# Redesigning a minibinder against an archaeal 2-oxoglutarate oxidoreductase delta subunit

The surface covered by this 94-residue minibinder ran across a helix, a loop and a strand of its target, the delta subunit of an archaeal 2-oxoglutarate oxidoreductase. Aromatic side chains lay there among acidic and basic ones. All structures and outcomes here were computed, so experiments might tell a different story.

Target sequence: MSLNQQTQVSTRGKKSFEVLVIKDRCKECSLCIELCPPKILERDSSYNRFGYRPTRVTDNSKCVGCRICEYACPEFAIFVKEVKQ

Starting binder: GKSAIYYRKVMLKNLDEKSAEEFADQAAALKDEALEKGTPKAYEAFGKAFIRILRKFFPKSKEGRKLIREIERMFKTKGGEYVLYMVFGRPPSP

A model of the two together, with the target as the first chain:
């Protein structure tokens, strides 16, 4: 049993992440979709102002905070933010 | 060579969230302007302006200063279009 006093601390130390897409920067390269390990990113059916279908987040609760999408995006269109607790 | 993912990771991980958003806004705007104009002058202006914002956002970090020196060398030896490609190019497929 490796659990410690962390049941109390885990509610304070648990980290959650939010994936934010700046839709009008996205140019549909699909790198973030292809590289996301939990596969929570997909092509939106809607178009942005420039005629691209941006990335959409399907289930933000499954984000593990790896930031691969953030670093892969050549347009700086997707960011991972830690949720404040 | 290093990849574009490497450079973007170094830039973004060395800034807090607010500064990273601000840097990304300015860097993306510089890139878009240079690509829209597409001239040698526009790429030279990109290289100069990009280095200036790097100095603005990374003056104190050891990794940031190393990044600045590397980008400056690329600009001097290979030009602003090369710098743009190295920072904003697509990473190779796995």
């Amino acid at each position: 049993m490796s659990l410690n006093q962390q049941t109390q601390v885990s509610t304070r130390g648990k980290k959650s992440f939010e994936v934010l897409v700046i839709k009008d920067r996205c140019k549909e390269c699909s790198l973030c979709i292809e590289l996301c390990p939990p596969k929570i990113l997909e092509r939106d059916s809607s178009y942005n102002r420039f005629g691209y279908r941006p990335t959409r987040v399907t289930d933000n609760s499954k984000c593990v905070g790896c930031r691969i999408c953030e670093y892969a995006c050549p347009e700086f269109a997707i960011f991972v933010k830690e949720v404040k607790q | 060579g290093k990849s574009a993912i490497y450079y973007r990771k170094v830039m973004l991980k060395n800034l807090d969230e607010k500064s990273a958003e601000e840097f990304a806004d300015q860097a993306a705007a510089l890139k878009d302007e240079a690509l829209e104009k597409g001239t040698p002058k526009a790429y030279e202006a990109f290289g100069k302006a990009f280095i200036r914002i790097l100095r603005k956002f990374f003056p104190k970090s050891k990794e940031g200063r190393k990044l600045i020196r590397e980008i400056e060398r690329m600009f001097k030896t290979k030009g602003g279009e090369y710098v743009l490609y190295m920072v904003f190019g697509r990473p190779p497929s796995p």

The binder's first helix covered target Tyr71 and its neighbors, while its second crossed target Phe76 and Phe79 between salt bridges. Each candidate was built on, and compared with, the best design so far, called the template. All substitutions were in the binder.

## Ala20→Arg/Ala24→Lys

In helix 2, Ala20 had no lasting contact and Ala24 rested against target Phe76 and Phe79. Predicted affinity rose sharply, and this candidate became the template. Both new side chains formed salt bridges with target Glu70 and hydrogen bonds to the target backbone, Arg20 at Val80 and Lys24 at Ile78. Lys24 also kept the aromatic packing. Together these probably outweighed Arg20's closeness to the positive target Arg67.

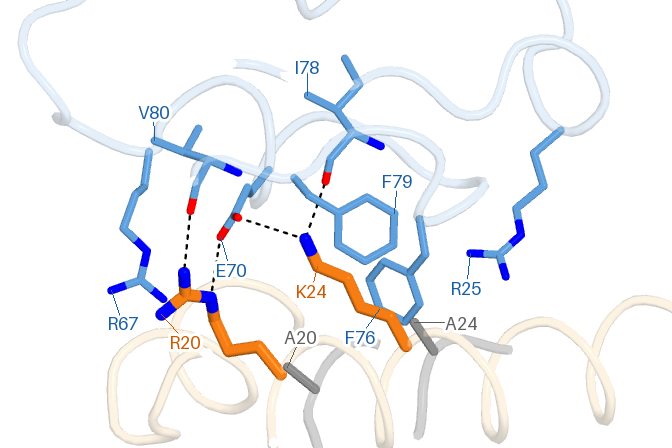
Ala20→Arg/Ala24→Lys, with old side chains in gray, new ones in orange, and target residues including Glu70, Ile78 and Val80 in blue. Each close-up shows one of several predicted models, with close polar atoms joined by dashes; the description keeps to bonds found in a majority of the models.

## Leu12→Val/Leu15→Met

Leu12 in helix 1 lay against target Tyr71 and Phe76, and loop residue Leu15 grazed target Arg67. The candidate scored far below the template. Val12 touched target Glu70 and Tyr71 but missed Phe76, and Met15 found no steady partner. Valine's shorter reach and poorer fit in helices may have contributed.

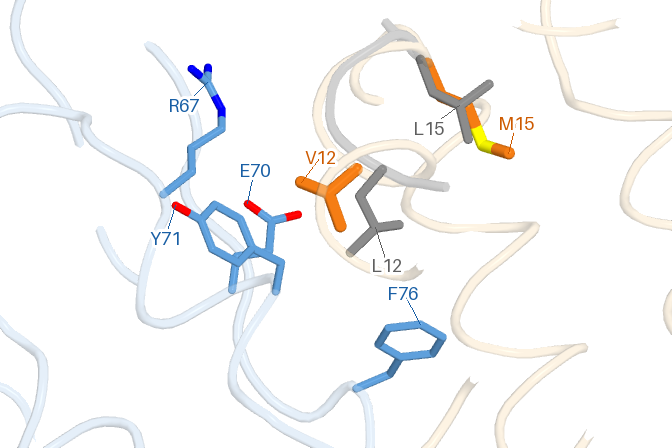
Leu12→Val/Leu15→Met beside target Arg67, Glu70, Tyr71 and Phe76.

## Lys13→Glu/Arg20→Met

Lys13 in helix 1 brushed target Arg67 and Tyr71, while Arg20 paired with target Glu70. Predicted affinity fell steeply, and no reliable binding position emerged. Methionine cannot form that salt bridge, a likely part of the cost.

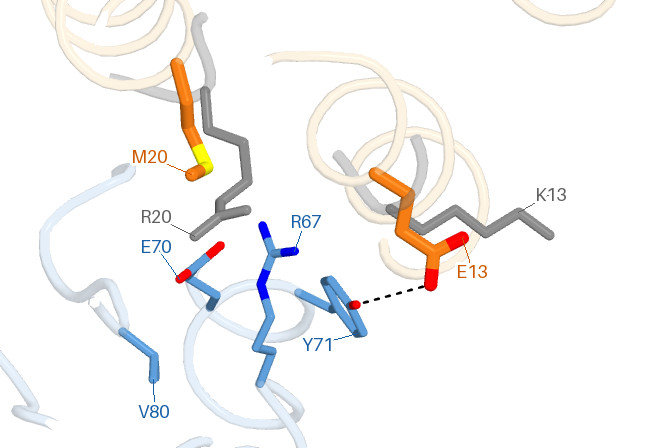
Lys13→Glu/Arg20→Met with target Arg67, Glu70, Tyr71 and Val80.

## Glu21→Asp/Lys24→Glu

Glu21 in helix 2 formed a salt bridge with target Lys81, as Lys24 did with target Glu70. This candidate was expected to be a much weaker binder and could not be placed with confidence. Reversing the charge at position 24 plausibly turned attraction into repulsion.

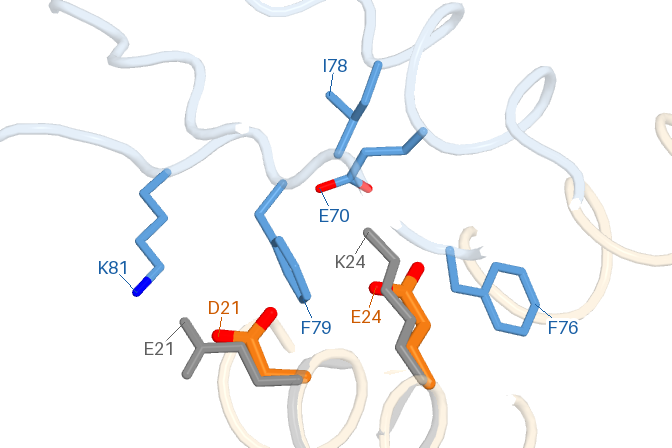
Glu21→Asp/Lys24→Glu laid onto the template's pose, near target Glu70, Phe79 and Lys81.

## Arg20→Ser/Asp25→Asn

Arg20 reached target Glu70 and Val80, and Asp25, further along helix 2, paired with target Arg25. The result scored well below the template. Ser20 hardly reached the target, and Asn25 held target Arg25 by a hydrogen bond only. Losing two salt bridges was the likely cause.

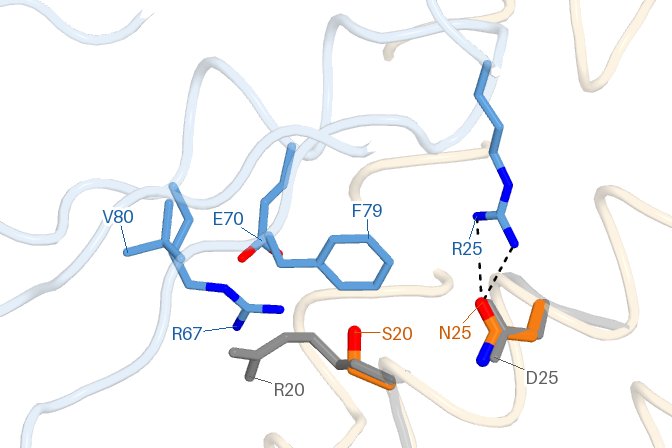
Arg20→Ser/Asp25→Asn with target Arg25, Arg67 and Glu70.

## Lys13→Pro/Asp32→Glu

Lys13 only skimmed the target, while Asp32 in helix 2 sat near the similarly charged target Glu75. Predicted affinity fell heavily, leaving the bound arrangement uncertain. Proline may have distorted helix 1, and glutamate retained the negative charge.

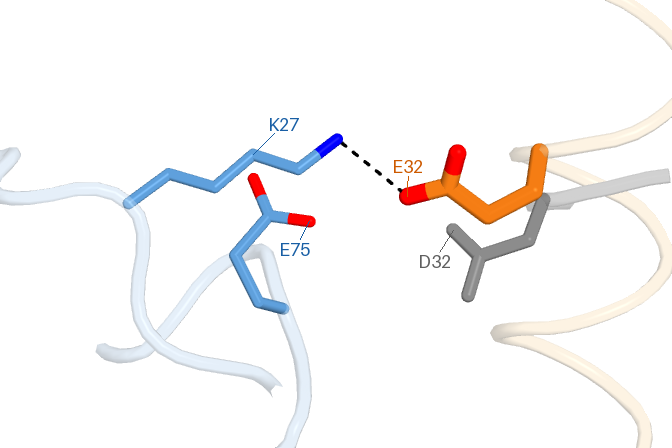
Asp32→Glu near target Lys27 and Glu75.

## Asp25→Asn/Lys31→Leu

From helix 2, Asp25 and Lys31 made salt bridges to target Arg25 and Glu75, respectively. A far weaker binder was predicted. Asn25 kept a hydrogen bond, and Leu31 merely grazed target Pro74 and Glu75, suggesting that neutral groups were poor replacements for these charges.

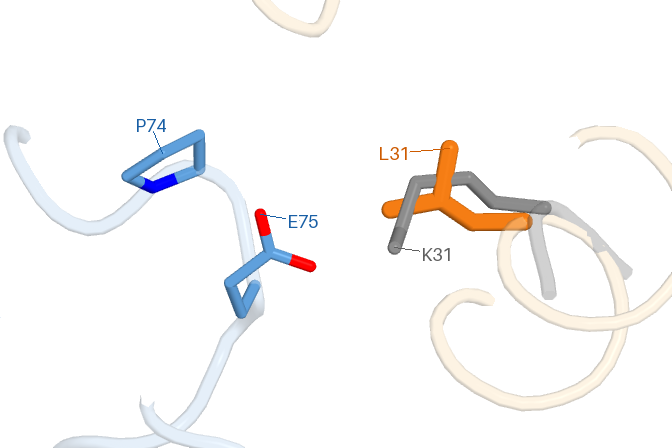
Lys31→Leu beside target Pro74 and Glu75.

## Arg20→Asn/Phe23→Val

Arg20 engaged target Glu70, and Phe23 in helix 2 leaned on target Phe76. The candidate scored far lower than the template. Neither replacement held a contact, and Lys24 lost its hydrogen bond to target Ile78. Both new side chains were probably too short.

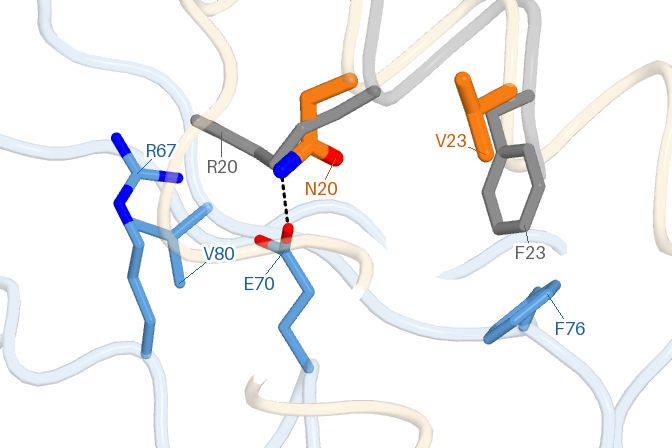
Arg20→Asn/Phe23→Val with target Glu70, Phe76 and Val80.

## Ala28→Leu/Phe88→Arg

Ala28 in helix 2 touched target Arg25, and Phe88 in helix 5 met target Phe76. Predicted affinity dropped sharply, with no dependable pose. A charge beside that aromatic ring may have been costly, though leucine's share could not be separated.

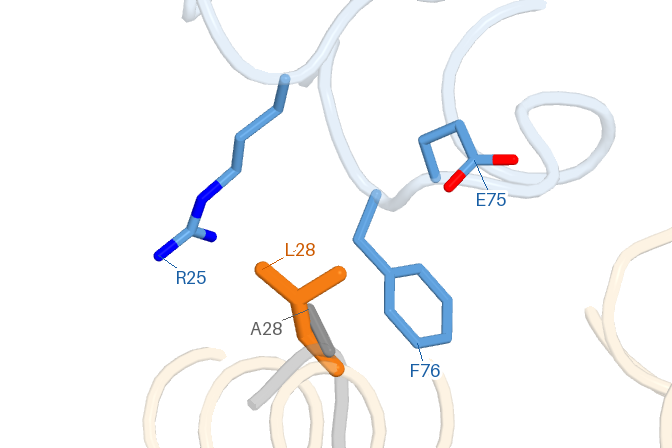
Ala28→Leu near target Arg25, Glu75 and Phe76.

## Lys9→Ile/Glu17→Arg

Lys9 in helix 1 lay on target Tyr71. Glu17 in helix 2 touched target Lys81 and hydrogen-bonded to the backbone of target Glu82. The pair was expected to bind much more weakly, and its placement was unresolved. Repulsion between Arg17 and target Lys81 was one possible reason.

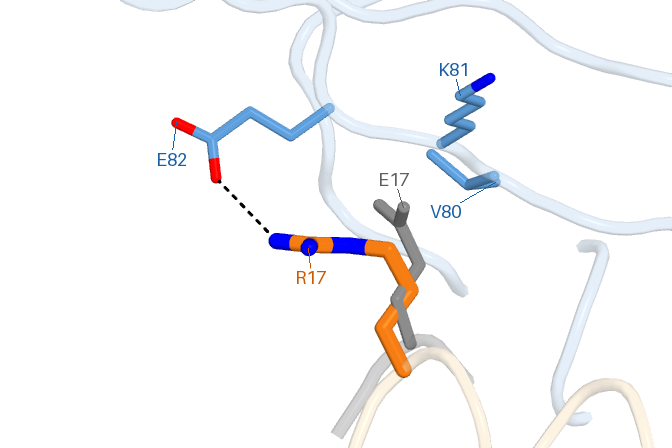
Glu17→Arg beside target Val80, Lys81 and Glu82.

## Asp25→Trp/Phe88→Ala

Asp25 paired with target Arg25, and Phe88 contacted target Phe76. This candidate scored below the template. Ala88 still reached that ring, but Trp25 only brushed target Ile22, Arg25 and Phe79. A new hydrogen bond from Lys31 to the backbone of target Pro74 apparently did not repay the lost salt bridge.

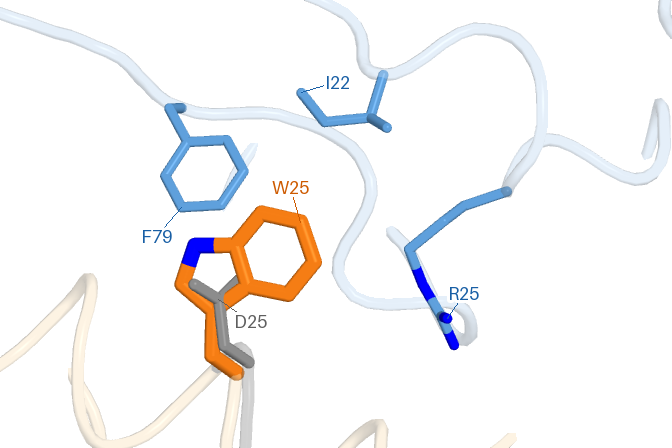
Asp25→Trp with target Ile22, Arg25 and Phe79.

## Leu12→Ala/Lys13→His

Leu12 covered target Tyr71 and Phe76, with Lys13 at the fringe of the interface. Predicted affinity fell a long way. His13 remained peripheral, while Ala12 touched target Glu70 but neither ring, and Phe23 also slipped off target Phe76. Thinner hydrophobic packing probably hurt.

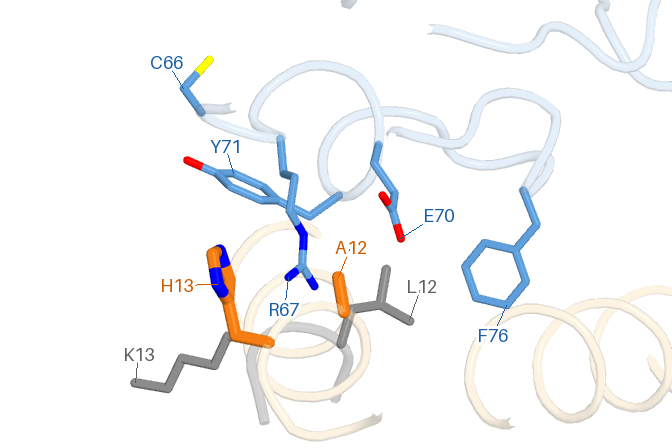
Leu12→Ala/Lys13→His near target Arg67, Glu70, Tyr71 and Phe76.

## Lys13→Arg/Lys31→Gly

Lys13 grazed target Arg67 and Tyr71, whereas Lys31 paired with target Glu75. The candidate scored far beneath the template. Arg13 scarcely met target Tyr71, and Gly31 had no stable contact. Glycine removed a salt bridge and may also have loosened helix 2.

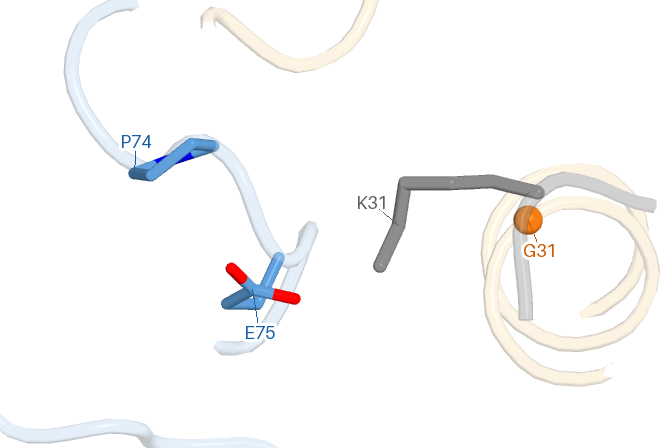
Lys31→Gly beside target Pro74 and Glu75.

## Arg20→Asp/Lys24→Val

Both original residues bound target Glu70 and the backbone of the target strand. This was expected to be a much weaker binder, and no trustworthy complex emerged. Removing both positive charges and adding an acid presumably left that glutamate facing repulsion.

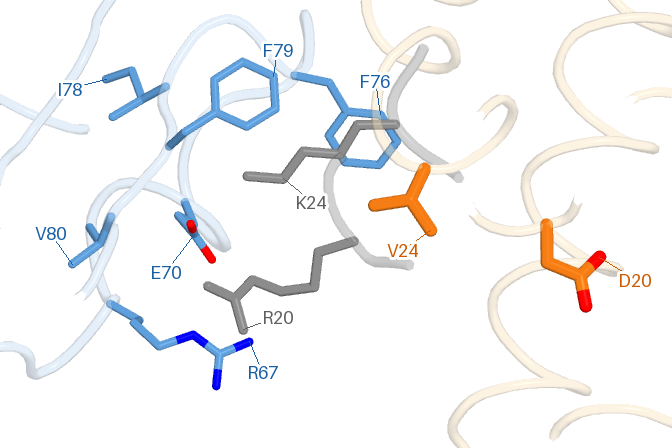
Arg20→Asp/Lys24→Val laid onto the template's pose, with target Glu70, Ile78 and Val80.

## Glu21→Asp/Ala28→Tyr

Glu21 contacted target Phe79 and Lys81, and Ala28 touched only target Arg25. Predicted affinity rose, and both substitutions joined Arg20 and Lys24 in a new template. Asp21 kept both partners, though it sat near the like charge of target Glu70, and Tyr28 spanned target Arg25 and Glu75. The ring's broader packing may have helped, but neither substitution was tested alone. Leu12 lost its contacts with target Arg67 and Phe76, and Arg20 its bond to target Val80, so these appeared dispensable.

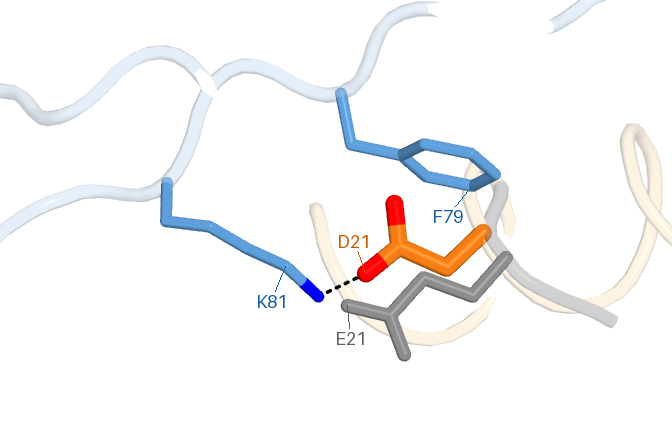
Glu21→Asp with target Phe79 and Lys81.

## Phe23→Leu/Asp25→Gln

Phe23 rested on target Phe76, and Asp25 paired with target Arg25. The candidate scored far below the new template. Neither replacement kept a steady contact, and Glu17 lost its hydrogen bond to target Glu82. The missing ring, the missing charge or both could have been responsible.

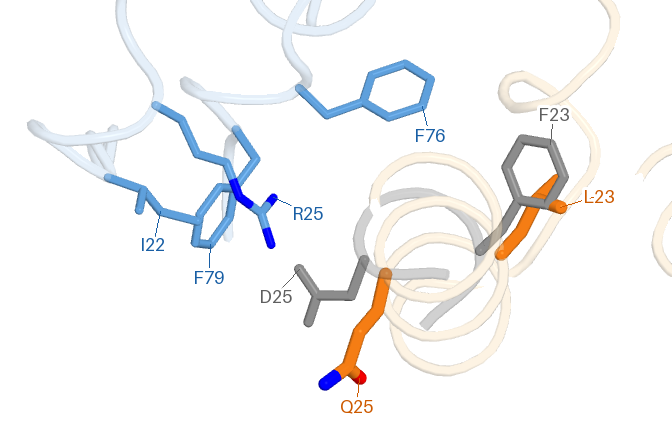
Phe23→Leu/Asp25→Gln near target Arg25, Phe76 and Phe79.

## Ile5→Arg/Lys31→Leu

Ile5 in helix 1 sat against target Tyr71 and Ala72, and Lys31 bridged to target Glu75. Predicted affinity fell steeply, without a credible pose. Putting charge on a nonpolar patch while removing it from an ion pair probably suited neither site.

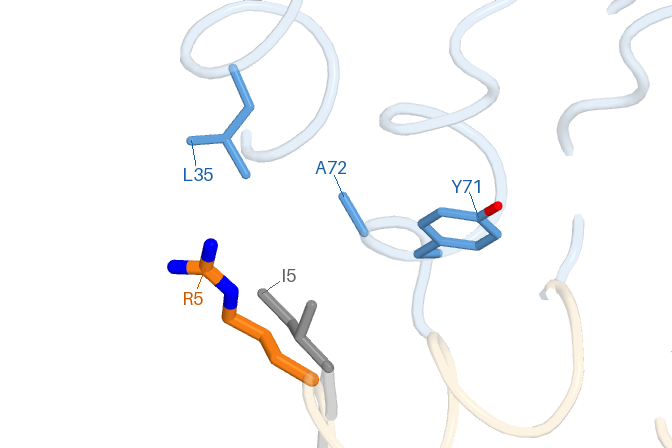
Ile5→Arg laid onto the template's pose, beside target Leu35, Tyr71 and Ala72.

## Arg8→Tyr/Arg20→Phe

Arg8 in helix 1 hydrogen-bonded to the backbone of target Tyr71 and Ala72, while Arg20 paired with target Glu70. Much weaker binding was predicted, and the binder's position was uncertain. Aromatic rings likely could not reproduce the arginines' polar contacts.

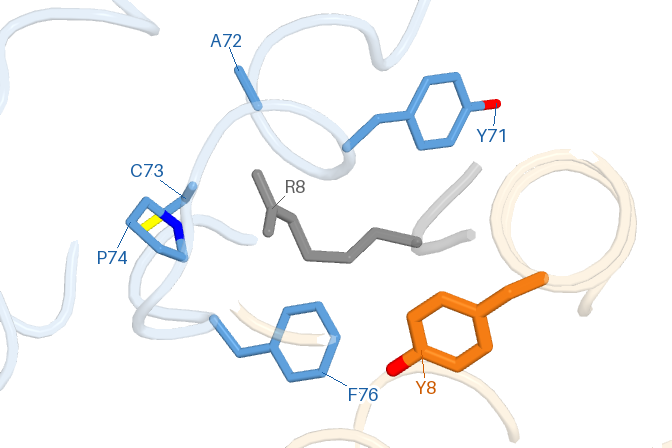
Arg8→Tyr laid onto the template's pose, near target Tyr71, Ala72, Pro74 and Phe76.

## Arg8→His/Tyr28→Trp

Besides its backbone bonds, Arg8 lay against target Tyr71, Pro74 and Phe76, and Tyr28 covered target Arg25 and Glu75. The candidate scored far below the template. Both replacements kept that packing, and His8 bonded to the backbone of target Tyr71 and Cys73. Ile5 and Leu12 lost some packing, but the contacts did not clearly explain so large a fall.

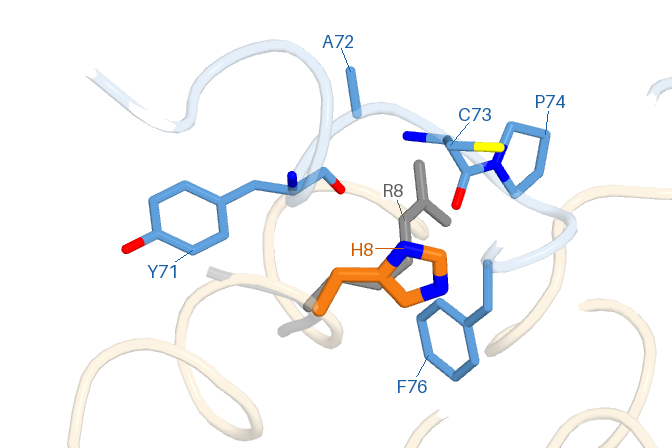
Arg8→His with target Tyr71, Cys73, Pro74 and Phe76.

## The final design

The best design carried Ala20→Arg/Glu21→Asp/Ala24→Lys/Ala28→Tyr. It had a confidently modelled interface and was expected to be a far stronger binder than the starting design.

Final sequence: GKSAIYYRKVMLKNLDEKSRDEFKDQAYALKDEALEKGTPKAYEAFGKAFIRILRKFFPKSKEGRKLIREIERMFKTKGGEYVLYMVFGRPPSP

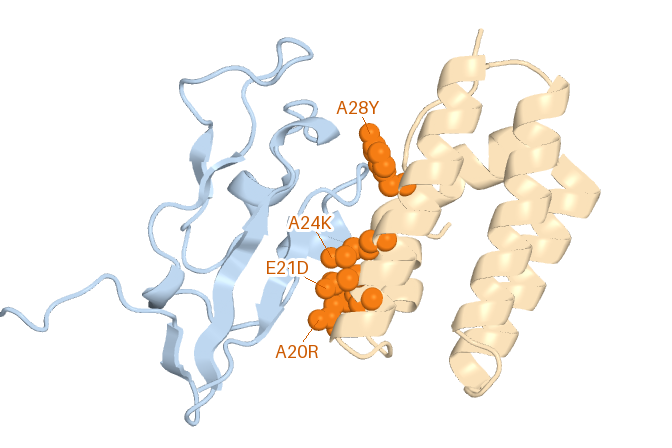
The final complex, with the target pale blue, the binder pale orange and the side chains that differ from the start as orange spheres.

## What this target wants from a binder

The predictions favored long, positive side chains at binder positions 20 and 24, able to reach target Glu70. Along the same helix, they favored acids at 21 and 25 facing target Lys81 and Arg25, lysine at 31 facing target Glu75, and Tyr28 in combination with Asp21.

Around target Tyr71 and Phe76, the preferred designs kept hydrophobic binder residues Ile5, Leu12, Phe23 and Phe88, with Arg8 bonding to the target backbone.

Because substitutions came in pairs, the role of each position remained an inference. Overall, the predictions disfavored neutralizing or reversing the paired charges, shrinking or charging the hydrophobic contacts, replacing Arg8 with a ring, and placing proline or glycine in the contacting helices.